Target, a bacterial putative oxidoreductase/dehydrogenase (possibly a single domain of it): MEVNFFGAITLTKFILPQWQKKKSGHLVIISSLVGKFGTPLRSTYAASKHALHGYFDSLRAEVWRDNIKVTLICPGYVNTPISFNALTATGEKLNQMSENQAQGISPEQCAKGIVKAIKNNKEEVYLGKIEVLAIYLKRFLPNIFSKLVRNFVPK

Starting binder, a 68-residue miniprotein: MRVYAEYDGDTAIIWIVDDDDSEPTEALVERLAAREGPLVKPVDEDDPEDVEEFLAEFLAEVERRLDQ

The site is a target strand, His26 to Ile30, flanked by helices. Binder residues 12, 14 and 16 pair with that strand through backbone hydrogen bonds. On one side, the binder's Trp15 and first helix cover target Leu11, Phe14, Ile15 and Trp19. On the other, its second helix lays Leu55 and Leu59 against the target helix bearing Ala111 and Ile114.

Nothing here was assayed: all structures and effects on binding are model predictions. Substitutions are always in the binder, and each design is compared with the best so far, called the working design.

## Design 1

Per the model, p.Asp10Glu, p.Trp15Phe and p.Asp67Asn together appear to be neutral. Binder Phe15 keeps the tryptophan's contacts with target Leu11, Ile15 and Trp19 and adds Leu27, so a smaller ring seems adequate for this hydrophobic patch. Binder residue 10 leaves target Asn4 and only grazes Ser48 and Lys49, while residue 67 stays clear of the target. The starting binder remains the working design.

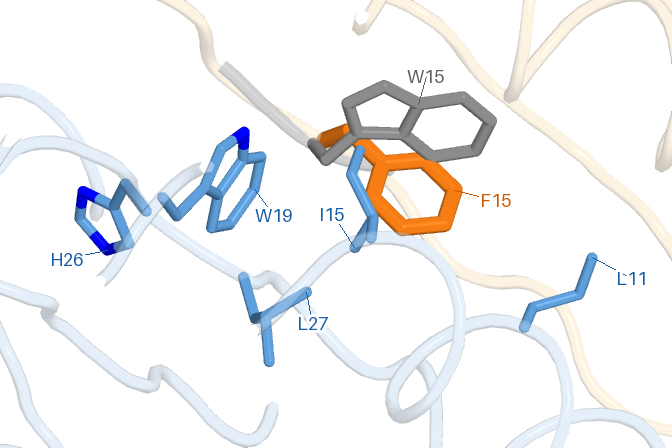
Close-up of p.Trp15Phe near target Leu11, Ile15, Trp19 and Leu27, with the old side chain gray, the new one orange and target residues blue. Dashes in these pictures mark polar contacts in a single prediction; the text goes by what most predictions agree on, which may be fewer bonds.

## Design 2

The variant with p.Ile13Thr, p.Pro24Leu and p.Leu55Lys is predicted to lower affinity sharply and is dropped. The model cannot place it reliably, so only the old contacts offer clues. Binder Ile13 rested on target Leu27 and Ile29, Pro24 on target Gln18, and Leu55 on target Ala111 and Ile114. Burying a lysine's charge on that last, nonpolar surface is a plausible cost.

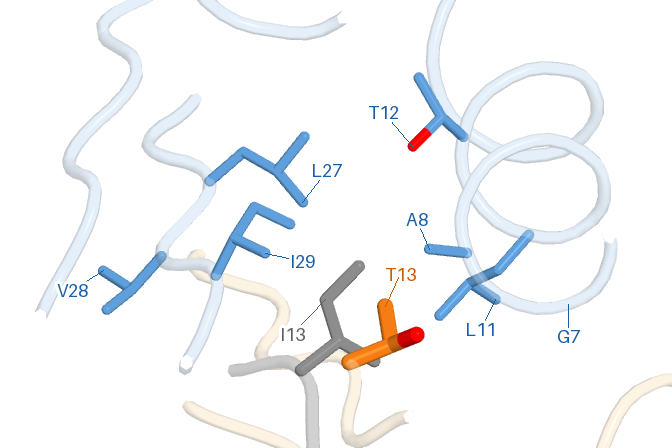
p.Ile13Thr overlaid on the earlier pose, near target Ala8, Leu27 and Ile29.

## Design 3

The predicted affinity conferred by p.Ala12Pro, p.Ile13Thr and p.Pro24Ala exceeds that of the working design, and this variant replaces it. Binder Pro12 retains the backbone hydrogen bond to target Ile30 and may stiffen the loop entering the strand. Binder Thr13, β-branched like isoleucine, keeps target Ile29 and trades Leu27 for Ala8, while binder Ala24 still meets target Gln18. No single substitution can take the credit, but Thr13 is evidently tolerated, shifting suspicion in design 2 toward Leu24 or Lys55.

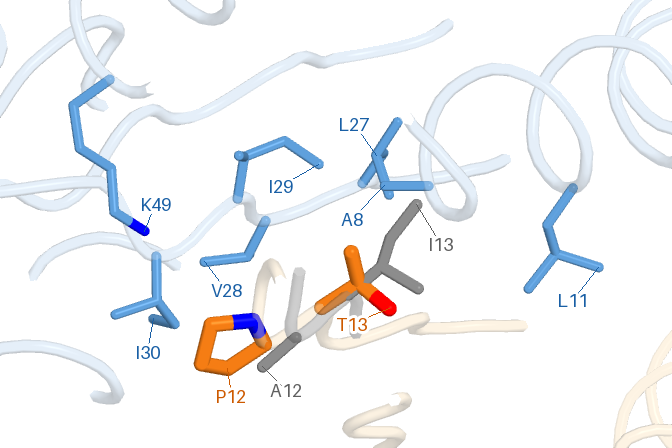
p.Ile13Thr and p.Ala12Pro beside target Ala8, Ile29 and Ile30.

## Design 4

With p.Thr13Ser, p.Glu52Asp and p.Asp67Asn, modelled binding deteriorates greatly, and the variant is set aside. No dependable pose emerges. In the working design, binder Thr13 contacts target Ala8 and Ile29, Glu52 lies along target Lys112 and Val115, and Asp67 forms a salt bridge with target Lys155. Losing the strand-favoring branch, the glutamate's reach or the aspartate's charge could each matter.

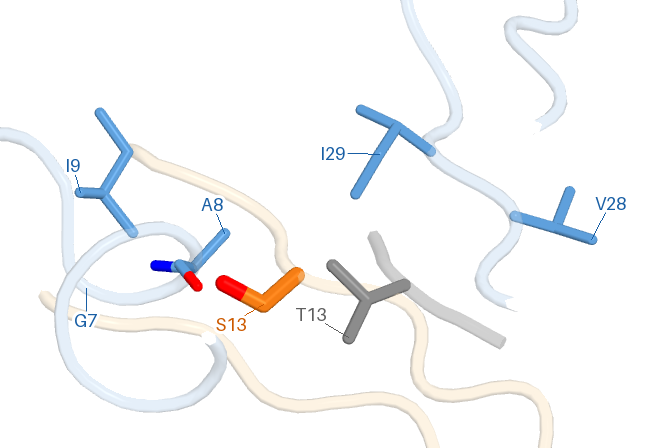
p.Thr13Ser overlaid on the earlier pose, near target Ala8 and Ile29.

## Design 5

Combining p.Arg35Pro, p.Leu59Phe and p.Ala60Ser produces far looser predicted binding, so none is kept. The complex has no well-defined arrangement. Binder Arg35 only brushed target Gly7 and Leu11, but proline could disrupt its helix. Binder Leu59 sat against target Cys110, Ala111 and Ile114, where a rigid ring may fit poorly, and Ser60 adds polarity where alanine met target Pro107.

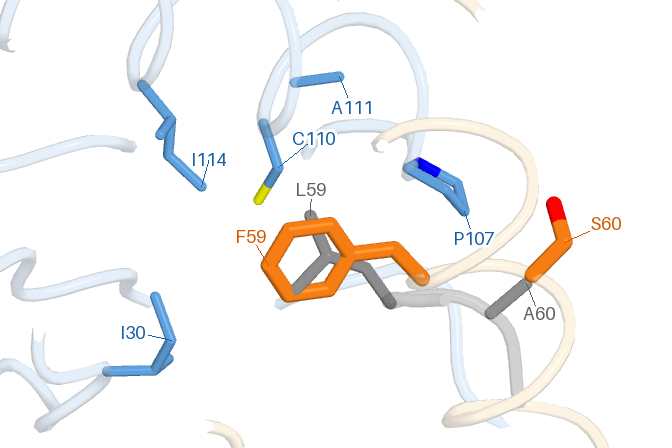
p.Leu59Phe and p.Ala60Ser near target Pro107, Cys110, Ala111 and Ile114.

## Design 6

In the model, p.Glu23Met, p.Leu55Gln and p.Ala60Gly appear to compromise binding severely and are discarded. The binder's placement becomes uncertain. Its Glu23 had hardly any contact with target Gln18, which makes the second helix the likelier source of trouble. Gln55 offers a polar amide to target Ala111 and Ile114, and Gly60 removes the methyl facing target Pro107 while favoring helix less.

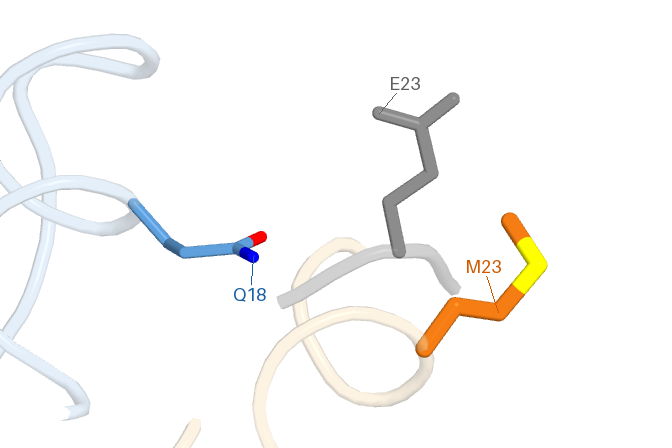
p.Glu23Met overlaid on the earlier pose, beside target Gln18.

## Design 7

The variant with p.Asp10Glu, p.Val17Phe and p.Glu45Ser is predicted to enhance affinity and becomes the working design. Binder Phe17 reaches target Ile15 as well as Trp19, extending the hydrophobic cover. The longer binder Glu10 settles against target Asn4 and Phe5, where aspartate only skimmed nearby residues. Binder residue 45 makes no lasting contact in either form. The ring is an attractive explanation, although it is not tested alone and some packing is lost elsewhere, including binder Leu59 against target Ile114.

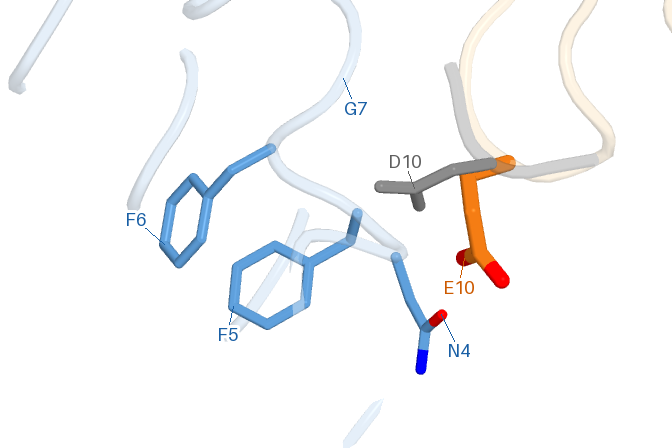
p.Asp10Glu beside target Asn4, Phe5, Phe6 and Gly7.

## Design 8

The computed affinity with p.Leu28His, p.Leu32Ser and p.Leu55Phe trails far behind that of the working design, which stays. Binder Phe55 actually touches more of the target, adding Val115 and Ile118, but binder Ile14 loses target Ile114, as though the ring crowds it out. Binder His28 shifts from target Ile15 to Phe14, and Ser32 remains by target Leu11. Both put polar groups on a greasy face and may also weaken the binder's core.

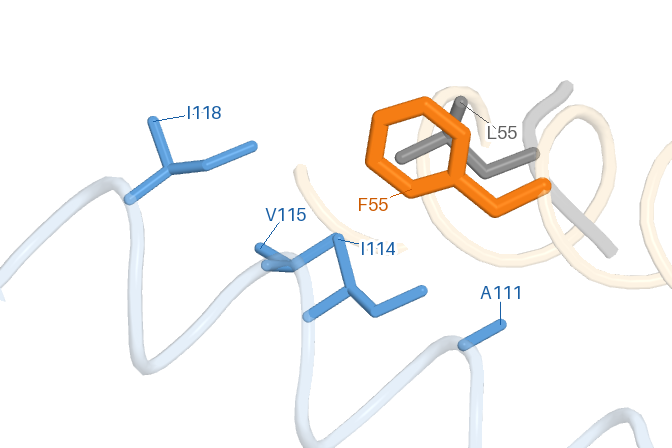
p.Leu55Phe against target Ala111, Ile114, Val115 and Ile118.

## Design 9

For p.Thr11Met, p.Thr13Ile and p.Ile14Leu, the prediction is that binding deteriorates steeply, and they are not retained. Binder Met11 still meets target Leu52, and Ile13 still meets target Ile29. Binder Leu14 keeps its backbone bond to target Val28 but exchanges Ile114 for Ile30. Binder Glu10 also loses target Asn4, and Arg31 loses target Phe14. Leucine's weaker preference for strands may contribute, but these modest shifts do not explain so large a drop.

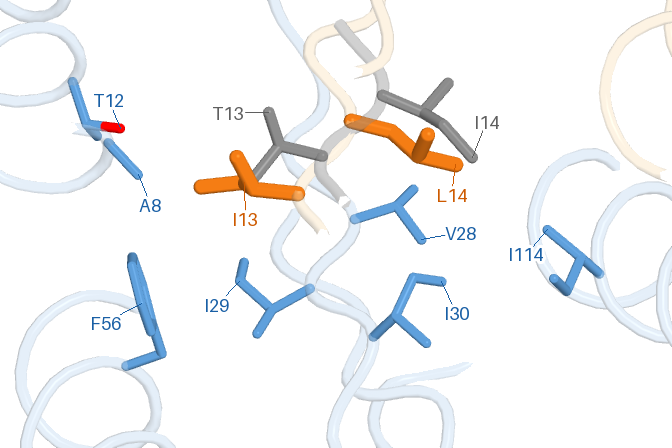
p.Ile14Leu and p.Thr13Ile near target Val28, Ile29, Ile30 and Ile114.

## Design 10

Against the working design, p.Trp15Phe, p.Phe17Tyr and p.Arg31Trp produce much weaker modelled binding and are rejected. Binder Phe15 gives up only target Thr12, and Tyr17 keeps target Trp19 but loses Ile15. Binder Trp31 spreads from target Phe14 onto Leu11, which binder Leu32 no longer touches. Since Phe15 was part of a neutral set in design 1, the tyrosine's hydroxyl and the bulk at position 31 are the stronger suspects.

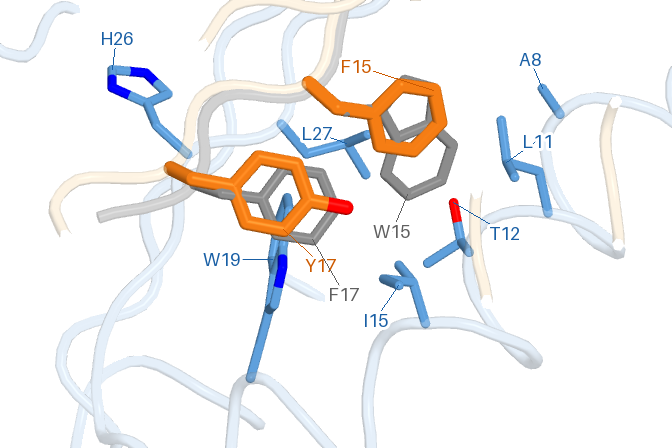
p.Trp15Phe and p.Phe17Tyr near target Leu11, Thr12, Ile15 and Trp19.

## Design 11

Per the model, p.Asp21Phe, p.Arg31Ile and p.Leu55Pro appear to impair binding heavily, leaving the working design unchanged. No convincing complex is found. Binder Asp21 was at the fringe of target Lys22, and Arg31 lay on target Phe14. Pro55 is the most obvious hazard, because it removes a backbone hydrogen-bond donor within the helix along with the leucine that covered target Ala111 and Ile114.

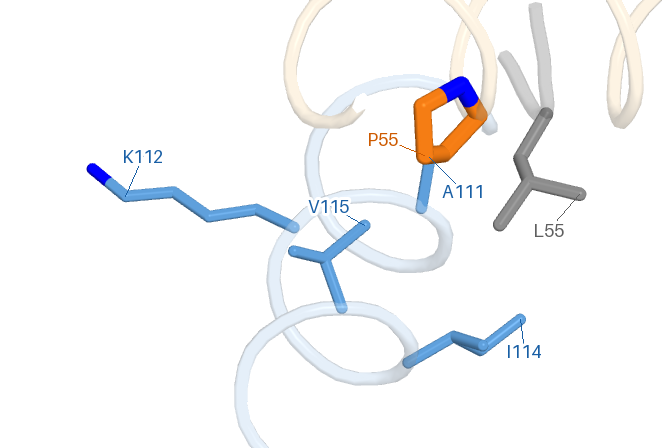
p.Leu55Pro overlaid on the earlier pose, near target Ala111 and Ile114.

## Design 12

The variant with p.Ile16Asp, p.Ala56Ser and p.Leu59Tyr is predicted to lower affinity and is not carried forward. Binder Asp16 preserves the backbone bond to target His26 but loses the isoleucine's packing on His26 and Ile118. Binder Ser56 only grazes target Glu108, and Tyr59 leaves target Cys110 and Ala111 for glancing contacts elsewhere. Strand pairing seems unable to make up for lost nonpolar packing.

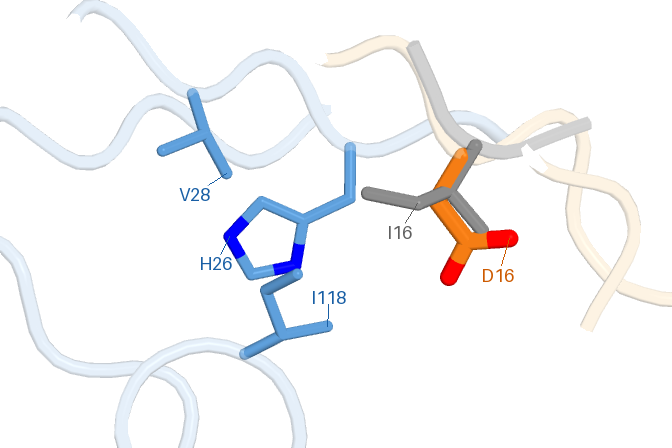
p.Ile16Asp beside target His26, Val28 and Ile118.

## Design 13

The modelled affinity conferred by p.Glu6Asn, p.Trp15Phe and p.Asp67Asn surpasses that of the working design, and all are adopted. Binder Asn6 stays against target Leu11, now without a charge beside that nonpolar side chain. Binder Phe15 keeps the tryptophan's partners except target Thr12, and residue 67 has no lasting contact before or after. Hydrogen bonds appear from binder Glu10 to target Lys49 and from binder Thr25 to target Lys22. Phe15 and Asn67 also featured in the neutral design 1, which points toward Asn6, although the background has changed too.

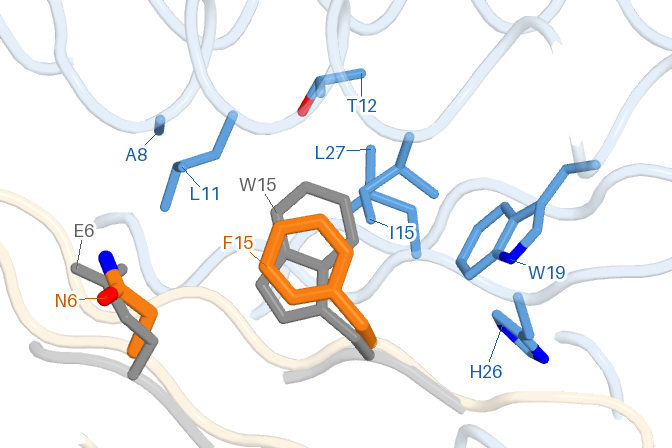
p.Trp15Phe and p.Glu6Asn near target Leu11, Ile15, Trp19 and Leu27.

## Design 14

With p.Ala5Val, p.Glu26Asp and p.Pro48Leu, predicted binding deteriorates markedly, and the working design stands. Binder Leu48 lies against target Val115 and Lys119, where proline scarcely reached Val115. Binder residues 5 and 26 are away from the target, and binder Ile14 loses target Ile30. The contacts explain little. Valine might crowd the binder's own fold, or aspartate might destabilize its first helix.

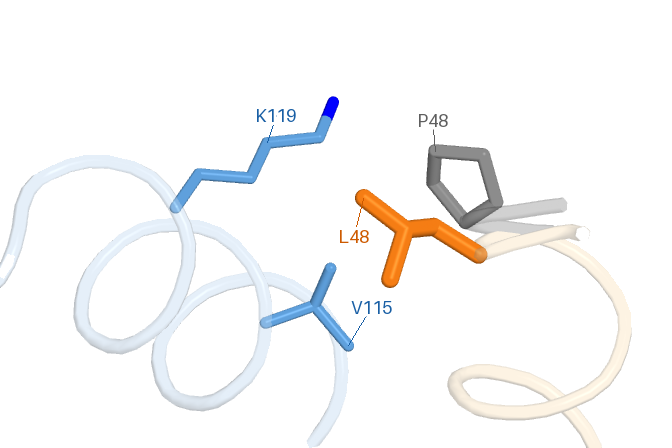
p.Pro48Leu beside target Val115 and Lys119.

## Design 15

Introducing p.Tyr4Ile, p.Pro42Ser and p.Pro48Leu produces roughly equivalent predicted binding, so the working design is kept. Binder Leu48 again meets target Val115 and Lys119, while residues 4 and 42 remain off the interface. Binder Phe17 regains target Ile15, but Thr25 loses its bond to target Lys22. Leu48 thus seems tolerable without clear benefit, making Val5 or Asp26 the likelier problem in design 14.

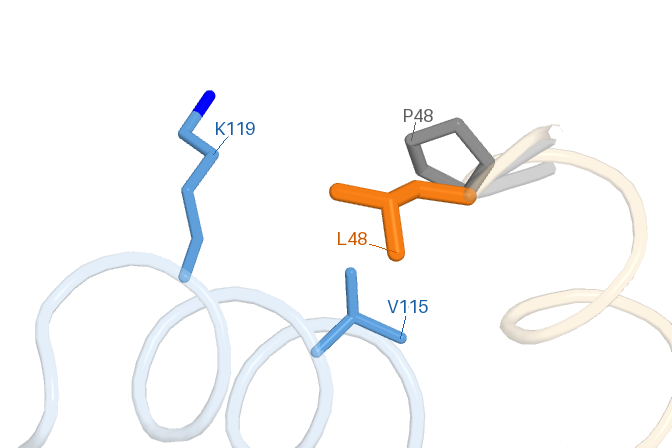
p.Pro48Leu with target Val115 and Lys119.

## Design 16

In the model, p.Thr11Gln, p.Asp20Thr and p.Leu59Gly appear to weaken binding drastically and are dropped. The binder finds no reliable position. Its Asp20 had no steady partner, whereas Thr11 sat against target Ala8 and Leu52, a spot that may not suit a long polar side chain. Gly59 removes the side chain covering target Cys110 and Ala111 and probably loosens the helix.

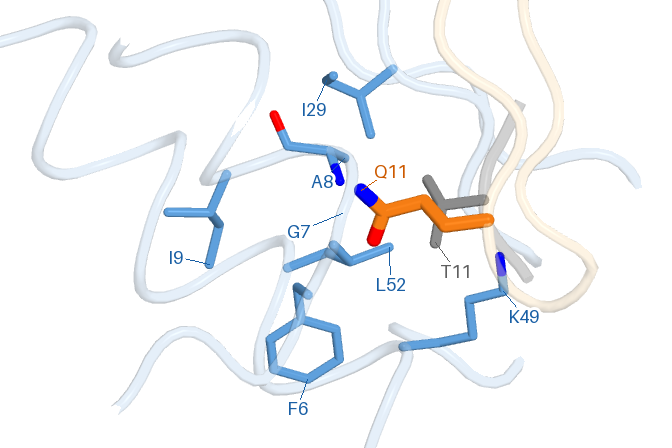
p.Thr11Gln overlaid on the earlier pose, near target Ala8 and Leu52.

## Design 17

The variant with p.Asp20Trp, p.Thr25His and p.Leu55Met is predicted to reduce affinity greatly and is discarded. Its pose is too uncertain to read. Trp20 adds a large hydrophobic group to a binder loop that made no contact there, and His25 replaces the threonine bonded to target Lys22. Met55 stays nonpolar but lacks the branched shape that fitted target Ala111 and Ile114. Any of these could be responsible.

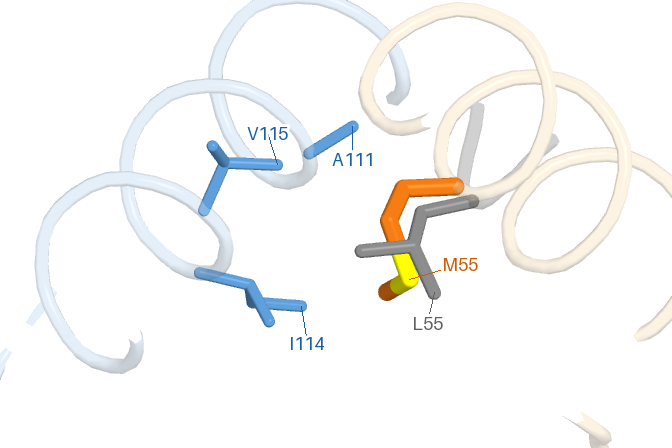
p.Leu55Met overlaid on the earlier pose, near target Ala111, Ile114 and Val115.

## Design 18

The computed affinity with p.Pro12Ala, p.Phe17Met and p.Ala24Pro falls below that of the working design, which is retained. Binder Ala12 engages target Ile30 just as proline did, but Met17 keeps only a faint contact with target Trp19. Binder Pro24 brushes target Gln18, while its helix loses contacts with target Ile15, Gln18 and Lys22. This agrees with designs 3 and 7, which introduced the residues removed here, without separating their contributions.

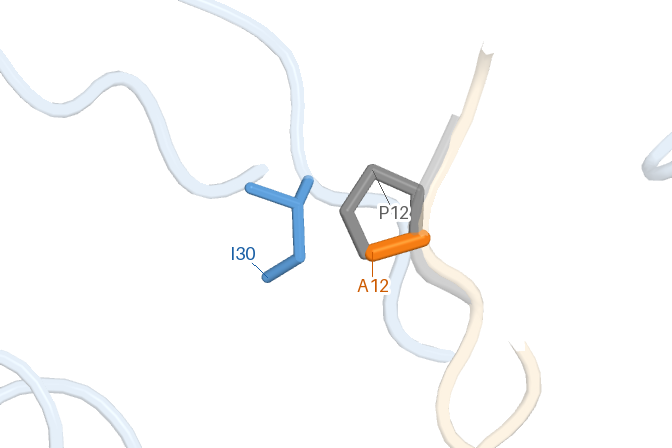
p.Pro12Ala beside target Ile30.

## Design 19

For p.Phe17Tyr, p.Ala24Arg and p.Glu36Arg, modelled binding deteriorates substantially, and none is kept. Binder Tyr17 still lies on target Trp19, and neither arginine finds a steady partner. The binder's first helix loses target Phe14, Gln18 and Lys22. Added positive charge may be unwelcome near this lysine-rich stretch of the target. Tyr17 also appeared in design 10, so its hydroxyl remains a suspect.

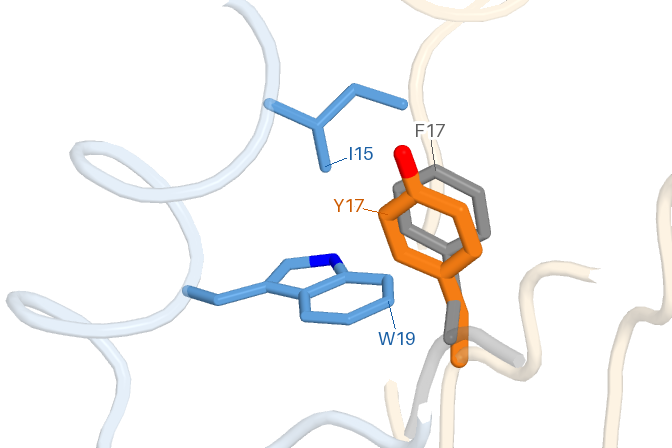
p.Phe17Tyr near target Ile15 and Trp19.

## The final design

The best overall is design 13: MRVYANYDGETPTIFIFDDDDSEATEALVERLAAREGPLVKPVDSDDPEDVEEFLAEFLAEVERRLNQ

It carries p.Glu6Asn, p.Asp10Glu, p.Ala12Pro, p.Ile13Thr, p.Trp15Phe, p.Val17Phe, p.Pro24Ala, p.Glu45Ser and p.Asp67Asn. It is predicted to bind far better than the starting binder, and the model is confident in its interface.

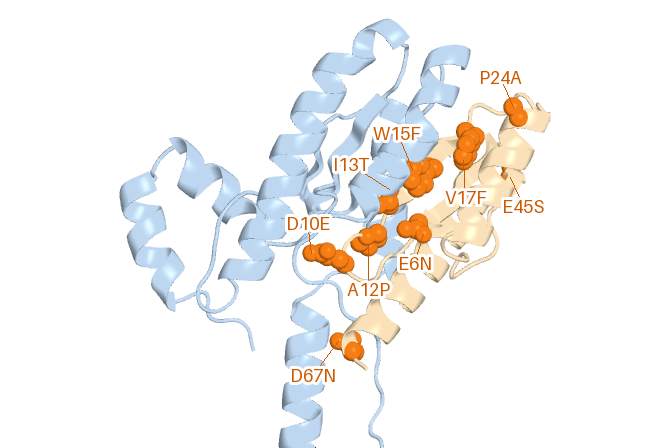
The final complex, with the target pale blue, the binder pale orange and side chains that differ from the start shown as orange spheres.

## What the target wants

The predictions favor a binder strand paired with target Ile30, Val28 and His26 through binder positions 12, 14 and 16. They favor proline leading into it, a β-branched residue at 13, and isoleucines at 14 and 16. Phenylalanines at binder 15 and 17 suit the hydrophobic patch around target Trp19, although tryptophan also serves at 15.

On the binder's first helix, the favored arrangement has Leu28, Arg31 and Leu32 over target Phe14 and Ile15, with Thr25 bonding to target Lys22. Nearby, neutral binder Asn6 sits by target Leu11. On the second helix, it has Leu55 and Leu59 against target Cys110, Ala111 and Ile114, with small alanines at 56 and 60. Every design that replaces either of those two leucines is predicted to bind less well, whether the newcomer is polar, aromatic or flexible.

The predictions argue against charged or polar groups on these nonpolar surfaces, proline or glycine within the helices, tyrosine at binder 17, and extra bulk added simply to touch more of the target. Because substitutions always come in groups, these preferences are inferences, firmest where they recur across designs.